# Minibinder design review: a Pseudalkalibacillus YmaF family protein

The target was a YmaF family protein from Pseudalkalibacillus.

Target sequence: MRKRPDVDWSKRPSHAHYFRTRAKEIDGHIHVLEGYSFPNNGSNTDDHTHRIEGLTTIDKDHQHVFNLRTGPPIPIPTGGHYHIFYGETREKDEHRHYFYCRTGNGLGYFPEGF

Starting binder: MKELEKKALEVIKKNGLKVSKDSYQAPISDNGEYYLIIIRSFDIRKGYVLLANKKTGKIYQQISQNKAILLQ

Predicted complex (target, then binder):
């Protein structure tokens, strides 16, 4: 029985990551950050990052633009890697939104035959 | 690459997947066996990861690490 080849991350293939997280507010407003990162070439152990960009969901008649980069890759023992990104948004001096996200594993490399 | 971008949108629509006016593609990248095409949108339900096989020309939507769906 033929096995699917594993991704050879040492070749620094182009890939992207899914992300979804909630930005919490002190007063209970919640916004969701969800999407796919921009692609980049990278391995499990280099210093590459991904651009994260989009709009949060709407809550209480507003939403936020987010545009930032992840931290470096963090290897997953069973293969691949994830990234962490975090930040803060502000509406007014009275409100802050904090978010922290661990991305999914890399996407964009898949053996033929599926 | 312009032709592949157009084909990706055609295949997306042909398979009943939604796009919107604000949909756009990240620059196509090359991972050896596949071109990687990421359709982005401010509507998260209209974002997709596509793999275009260089040898066969077939386009797949990647759903997860181990699952992809052939788009016709």
């Amino acid at each position: 029985m033929r096995k699917r080849p594993d991704v050879d991350w040492s070749k620094r293939p182009s890939h992207a990551h899914y992300f979804r997280t909630r930005a919490k507010e002190i007063d209970g407003h919640i916004h969701v950050l969800e999407g796919y990162s921009f692609p980049n070439n990278g391995s499990n152990t280099d210093d590459h990052t991904h651009r994260i960009e989009g709009l949060t969901t709407i809550d209480k008649d507003h939403q936020h633009v987010f545009n930032l980069r992840t931290g470096p890759p963090i290897p997953i023992p069973t293969g691949g890697h994830y990234h962490i990104f975090y930040g803060e948004t502000r509406e007014k001096d009275e409100h802050r939104h904090y978010f922290y996200c661990r991305t999914g594993n890399g996407l964009g490399y898949f053996p033929e035959g599926f | 690459m312009k032709e592949l971008e157009k084909k990706a949108l055609e295949v997306i629509k042909k398979n009943g997947l939604k796009v919107s006016k604000d949909s756009y593609q990240a620059p196509i990248s090359d991972n050896g066996e596949y071109y990687l095409i990421i359709i982005r949108s401010f509507d998260i339900r209209k974002g997709y990861v596509l793999l275009a096989n260089k040898k066969t020309g077939k386009i797949y939507q990647q759903i997860s690490q181990n699952k992809a769906i052939l788009l016709q």

All structures and binding outcomes here were computed, and none was tested experimentally.

## Glutamine in place of Arg40

On this prediction, glutamine at binder position 40 would make binding stronger. Arginine, on the second strand, had hydrogen-bonded to the backbone of target Tyr36 and Glu53 and rested against Phe38. Glutamine kept the Tyr36 bond and settled against Gly35 and Tyr36, perhaps fitting better as a shorter, neutral residue. This design became the current lead.

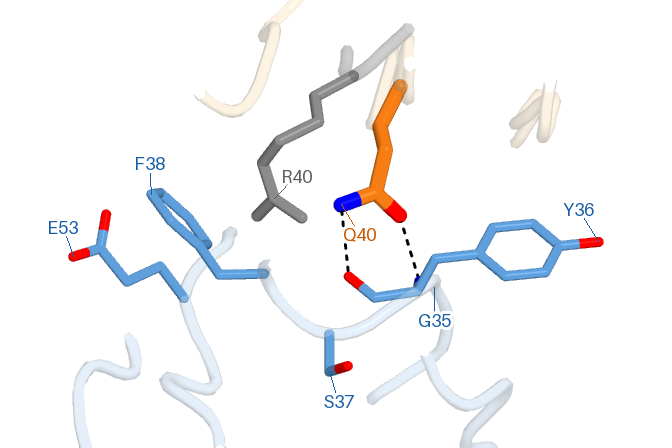
Glutamine (orange) in place of Arg40 (gray), with target Gly35, Tyr36, Phe38 and Glu53 (blue). The close-ups each come from a single predicted structure, whose polar contacts are dashed; the text follows the consensus of the predictions, so the two can differ.

## Methionine in place of Gln62

Methionine here left predicted affinity as it was. On the fourth strand, glutamine had touched target Leu107 and hydrogen-bonded to the Gly108 backbone. Methionine lay against Gly108 and Phe110, while binder Tyr34 picked up a bond to Gly108, possibly compensating. The mutation was not kept.

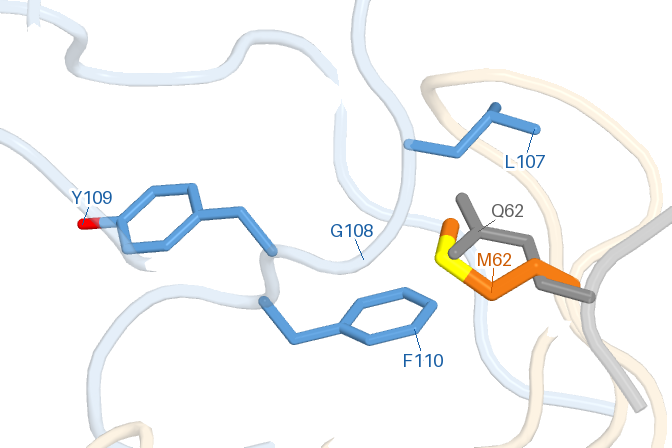
Methionine in place of Gln62, with target Leu107, Gly108 and Phe110.

## Phenylalanine in place of Tyr24

Introduced into this binder loop, phenylalanine was computed to be neutral. Tyrosine had leaned on target Phe38, whereas phenylalanine found no lasting contact, suggesting that this interaction mattered little. The current lead stood.

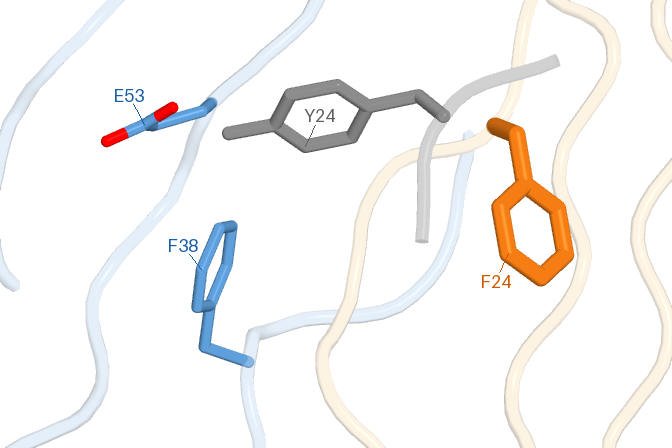
Phenylalanine in place of Tyr24, with target Phe38 and Glu53.

## Glutamate in place of Pro27, aspartate in place of Asn66

Together, these mutations strengthened modelled binding. On the first strand, glutamate extended proline's contact with target Phe38 to Pro39. Loop residue 66 only grazed target Arg4 before, and Arg4 and Phe110 afterwards. Wider packing or a negative charge near Arg4 could have helped, but neither mutation was tested alone. Both were carried forward.

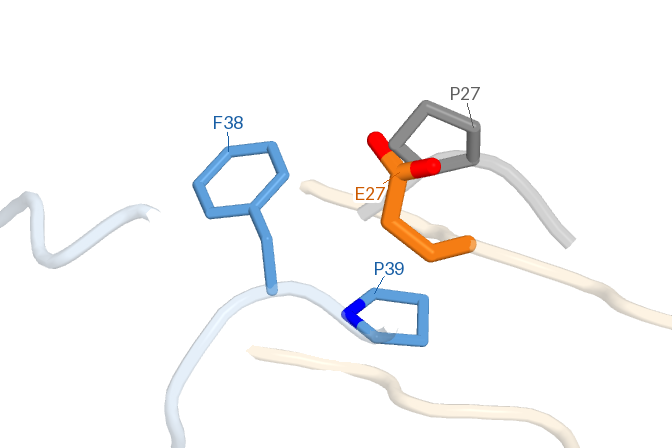
Glutamate in place of Pro27, with target Phe38 and Pro39.

## Leucine in place of Ala68

With leucine on the fifth strand, the predicted association seemed to improve. Both residues touched target Phe110 and Phe114, but the larger hydrocarbon probably covered those rings more fully. Binder Phe42 also gained contacts with target Phe38 and Glu53. Leucine joined the current lead.

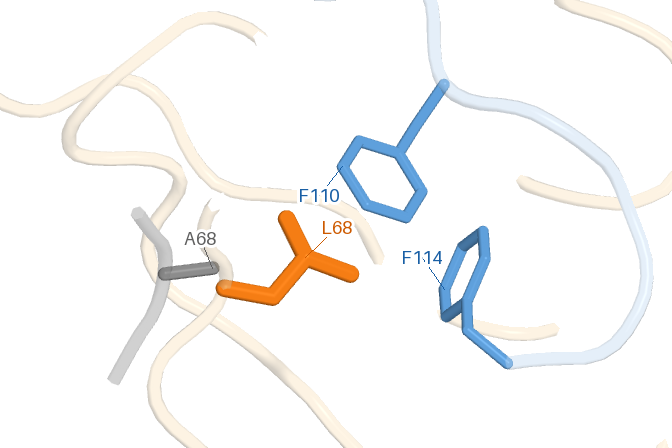
Leucine in place of Ala68, with target Phe110 and Phe114.

## Glycine in place of Gln65

The model gave unaltered binding for glycine in this loop. Glutamine's hydrogen bonds to target Asn105 and the Gly106 backbone gave way to glancing contacts, while binder Asp66 reached target Pro5. Those bonds appeared dispensable, but glycine was not adopted.

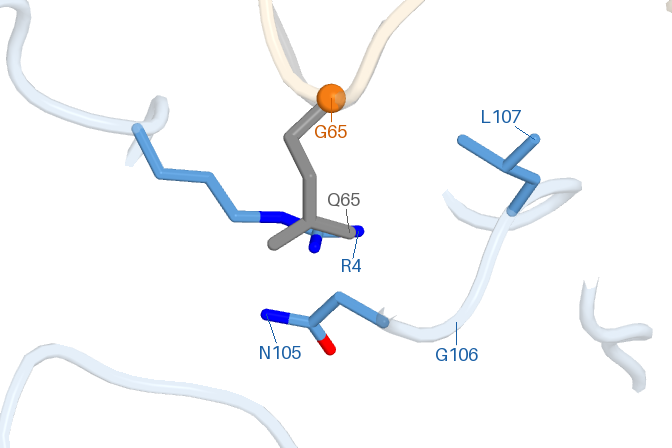
Glycine in place of Gln65, with target Arg4, Asn105, Gly106 and Leu107.

## Valine in place of Gln40

On this prediction, valine would make binding much weaker. It still touched target Tyr36 but lost the backbone hydrogen bond, and binder Phe42 came away from target Phe38, Glu53 and Leu55. A short side chain branching near the backbone may have unsettled this end of the interface. Glutamine stayed.

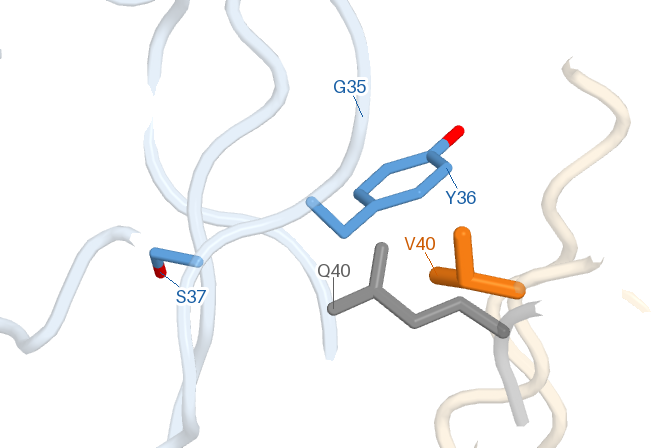
Valine in place of Gln40, with target Gly35, Tyr36 and Ser37.

## Isoleucine in place of Gly47, aspartate in place of Leu68

This pair sharply weakened predicted affinity and was discarded. Gly47, on the third strand, had just brushed target Tyr36, and Leu68 had covered Phe110 and Phe114. Afterwards the binder could not be placed reliably. Crowding at position 47 and a charge against aromatic rings were both plausible causes.

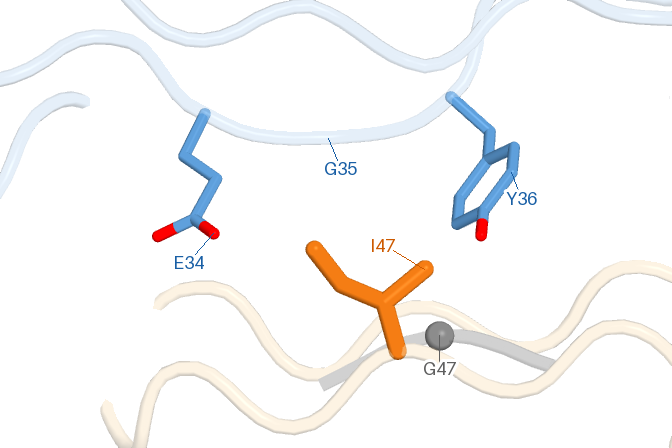
Isoleucine in place of Gly47, with target Glu34, Gly35 and Tyr36.

## Alanine in place of Tyr60

Alanine on the fourth strand was a neutral change for computed binding. Like tyrosine, it touched target Phe114, and binder Tyr34, Leu51 and Asn53 gained packing nearby. The large ring seemed unnecessary, though the current lead retained it.

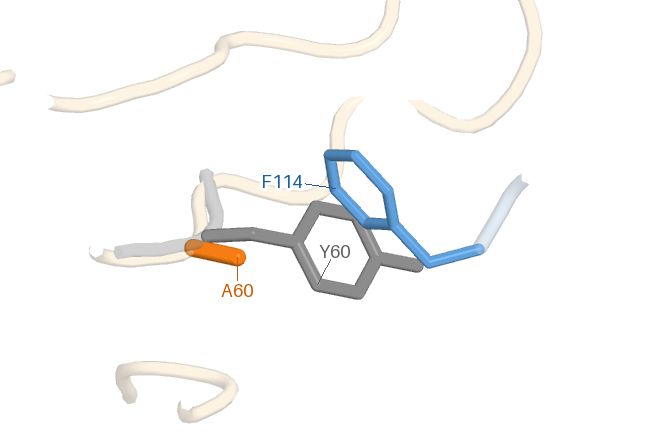
Alanine in place of Tyr60, with target Phe114.

## Glutamate in place of Asn53

Glutamate on the binder's third strand strengthened predicted binding. Asparagine had hydrogen-bonded to the backbone of target Phe114; glutamate instead formed a salt bridge with Arg4 and lay against Phe110. Binder Glu33 also no longer sat close to the like-charged target Glu112. Better charge pairing probably contributed, and this became the current lead.

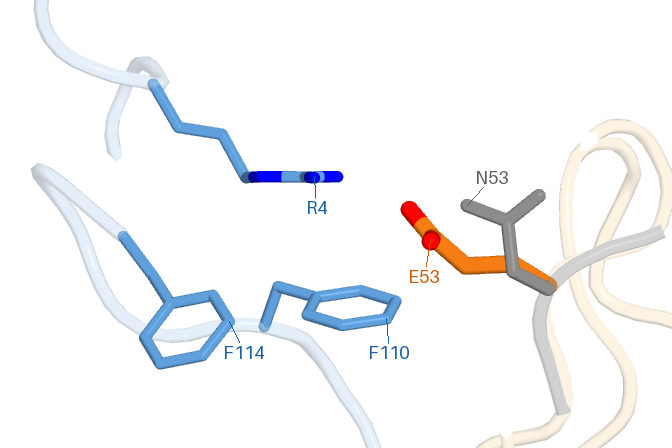
Glutamate in place of binder Asn53, with target Arg4, Phe110 and Phe114.

## Isoleucine in place of Gly16, lysine in place of Asn31

With these two loop mutations, the modelled association seemed to deteriorate badly. Position 16 made no sustained target contact either way. Lysine kept asparagine's hydrogen bonds to the backbone of target Ser14 and Gly108 and added contact with Pro13. Elsewhere, the Arg4 salt bridge disappeared, and binder Leu36 left target His15. The contacts did not reveal which mutation was responsible, and neither was kept.

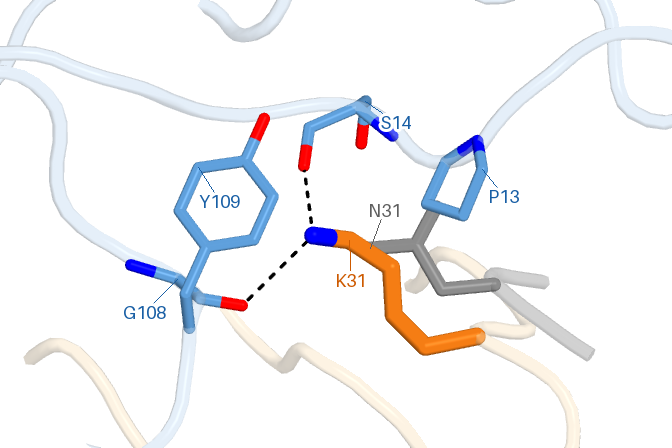
Lysine in place of Asn31, with target Pro13, Ser14 and Gly108.

## Isoleucine in place of Leu68

The model returned essentially unaltered binding for isoleucine. It met target Phe110, Pro111 and Phe114 just as leucine had, suggesting that hydrophobic bulk mattered more than exact shape. Leucine remained.

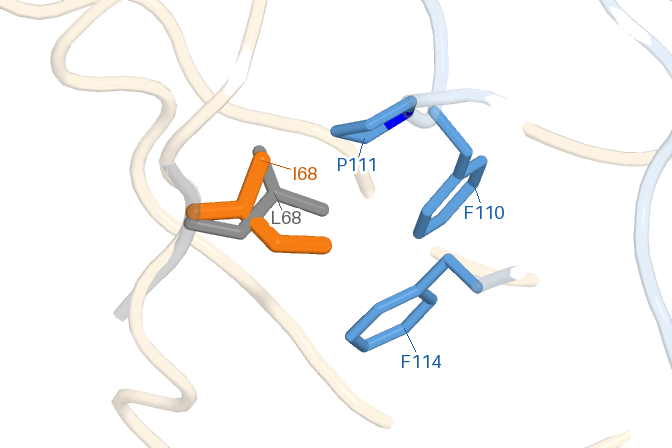
Isoleucine in place of Leu68, with target Phe110, Pro111 and Phe114.

## Lysine in place of Leu36

On this prediction, lysine would make binding far weaker. Leucine, on the second strand, had nestled against target Ser14, His15 and Gly108; with lysine, no dependable bound arrangement emerged. Burying a charge there was probably too costly, and the mutation was dropped.

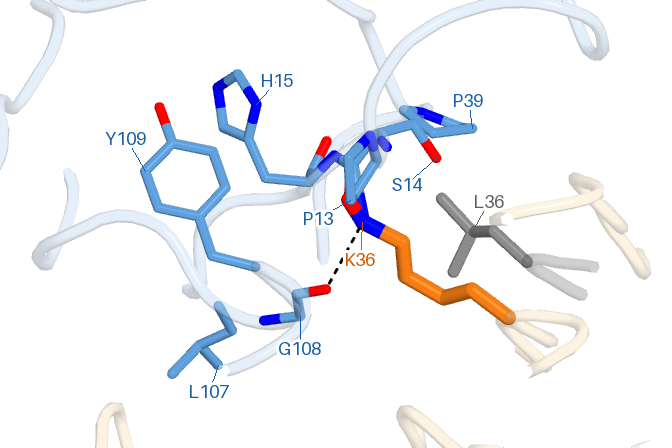
Lysine in place of Leu36, with target Ser14, His15 and Gly108.

## Phenylalanine in place of Gln40, tyrosine in place of Gln65

These mutations together weakened predicted affinity. Phenylalanine spread over target Glu34, Gly35 and Tyr36 without glutamine's backbone bond. Tyrosine exchanged a hydrogen bond with target Tyr109 for one with the Gly80 backbone, and binder Ser29 lost its bond to target Ser14. The rings may have shifted the binder, but their effects could not be separated. The current lead was unchanged.

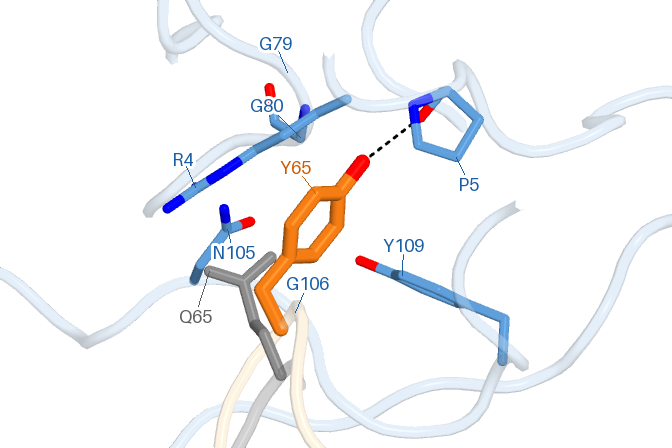
Tyrosine in place of Gln65, with target Gly79, Gly80, Asn105 and Tyr109.

## Methionine in place of Gln40

Introduced here, methionine was predicted to be neutral. It gave up both the packing and the hydrogen bond with target Tyr36, touching Phe38 instead. Loss of that bond alone was therefore unlikely to explain valine's result; length and flexibility looked more relevant. Glutamine was retained.

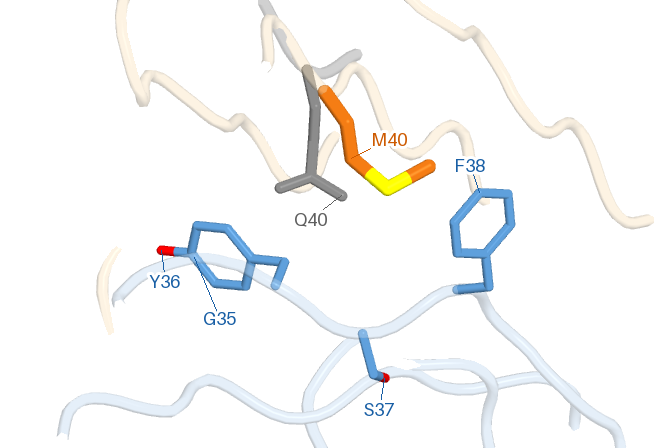
Methionine in place of Gln40, with target Tyr36 and Phe38.

## Histidine in place of Tyr34

Histidine on the second strand left computed binding much as it was. It preserved tyrosine's hydrogen bond to the target Gly108 backbone and its packing with Tyr109 and Phe110, though not with Gly108. A smaller polar ring apparently sufficed, but it was not carried forward.

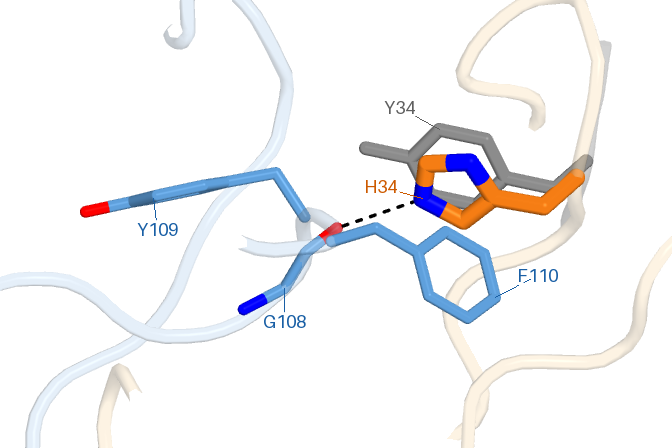
Histidine in place of Tyr34, with target Gly108, Tyr109 and Phe110.

## Alanine in place of Gly47

With alanine, the predicted association seemed to hold. Its methyl group met target Tyr36, which glycine had only skimmed. Binder Arg45 and Gln65 gained hydrogen bonds to the target backbone, while Tyr34, Leu36 and Phe42 lost some packing, perhaps offsetting them. Glycine stayed.

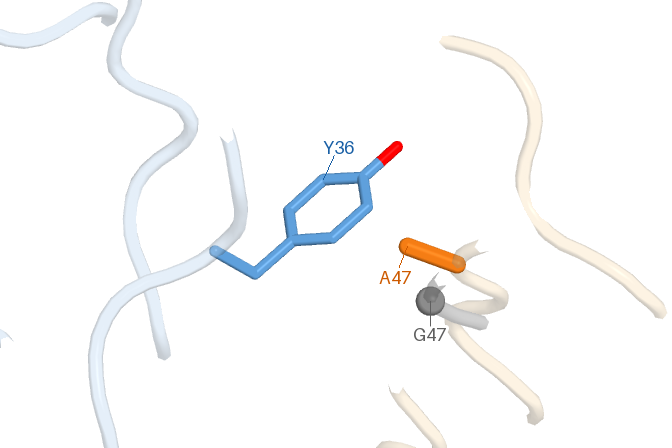
Alanine in place of Gly47, with target Tyr36.

## The resulting design and the target's preferences

The best design came from the tenth trial and carried Glu27, Gln40, Glu53, Asp66 and Leu68. Its interface was modelled with confidence, and its predicted binding was far better than the starting binder's.

Final binder: MKELEKKALEVIKKNGLKVSKDSYQAEISDNGEYYLIIIQSFDIRKGYVLLAEKKTGKIYQQISQDKLILLQ

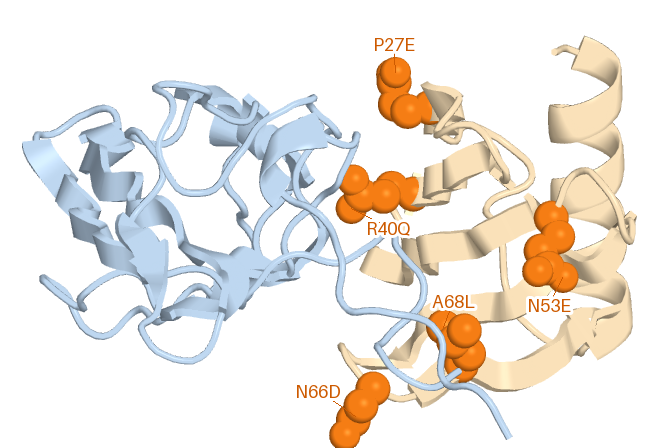
The final complex, with the target pale blue, the binder pale orange and the mutated side chains as orange spheres.

The predictions favor hydrophobic packing at two sites: leucine at binder position 36 against target Ser14, His15 and Gly108, and leucine or isoleucine at 68 against target Phe110, Pro111 and Phe114. They also favor glutamate at binder position 53, facing target Arg4, and a flexible, neutral glutamine or methionine at 40, near target Tyr36 and Phe38. Glu27 and Asp66 were supported only as a pair.

Binder Asn31 and Tyr34 bonded to the target backbone at Gly108, with histidine also serving at 34. Positions 24, 47, 60, 62 and 65 each tolerated a substitution. The predictions argue against lysine at 36 and valine at 40, and prefer glutamine to arginine at 40. Ile47 with Asp68, Ile16 with Lys31, and Phe40 with Tyr65 were unfavorable as pairs, with individual blame unresolved.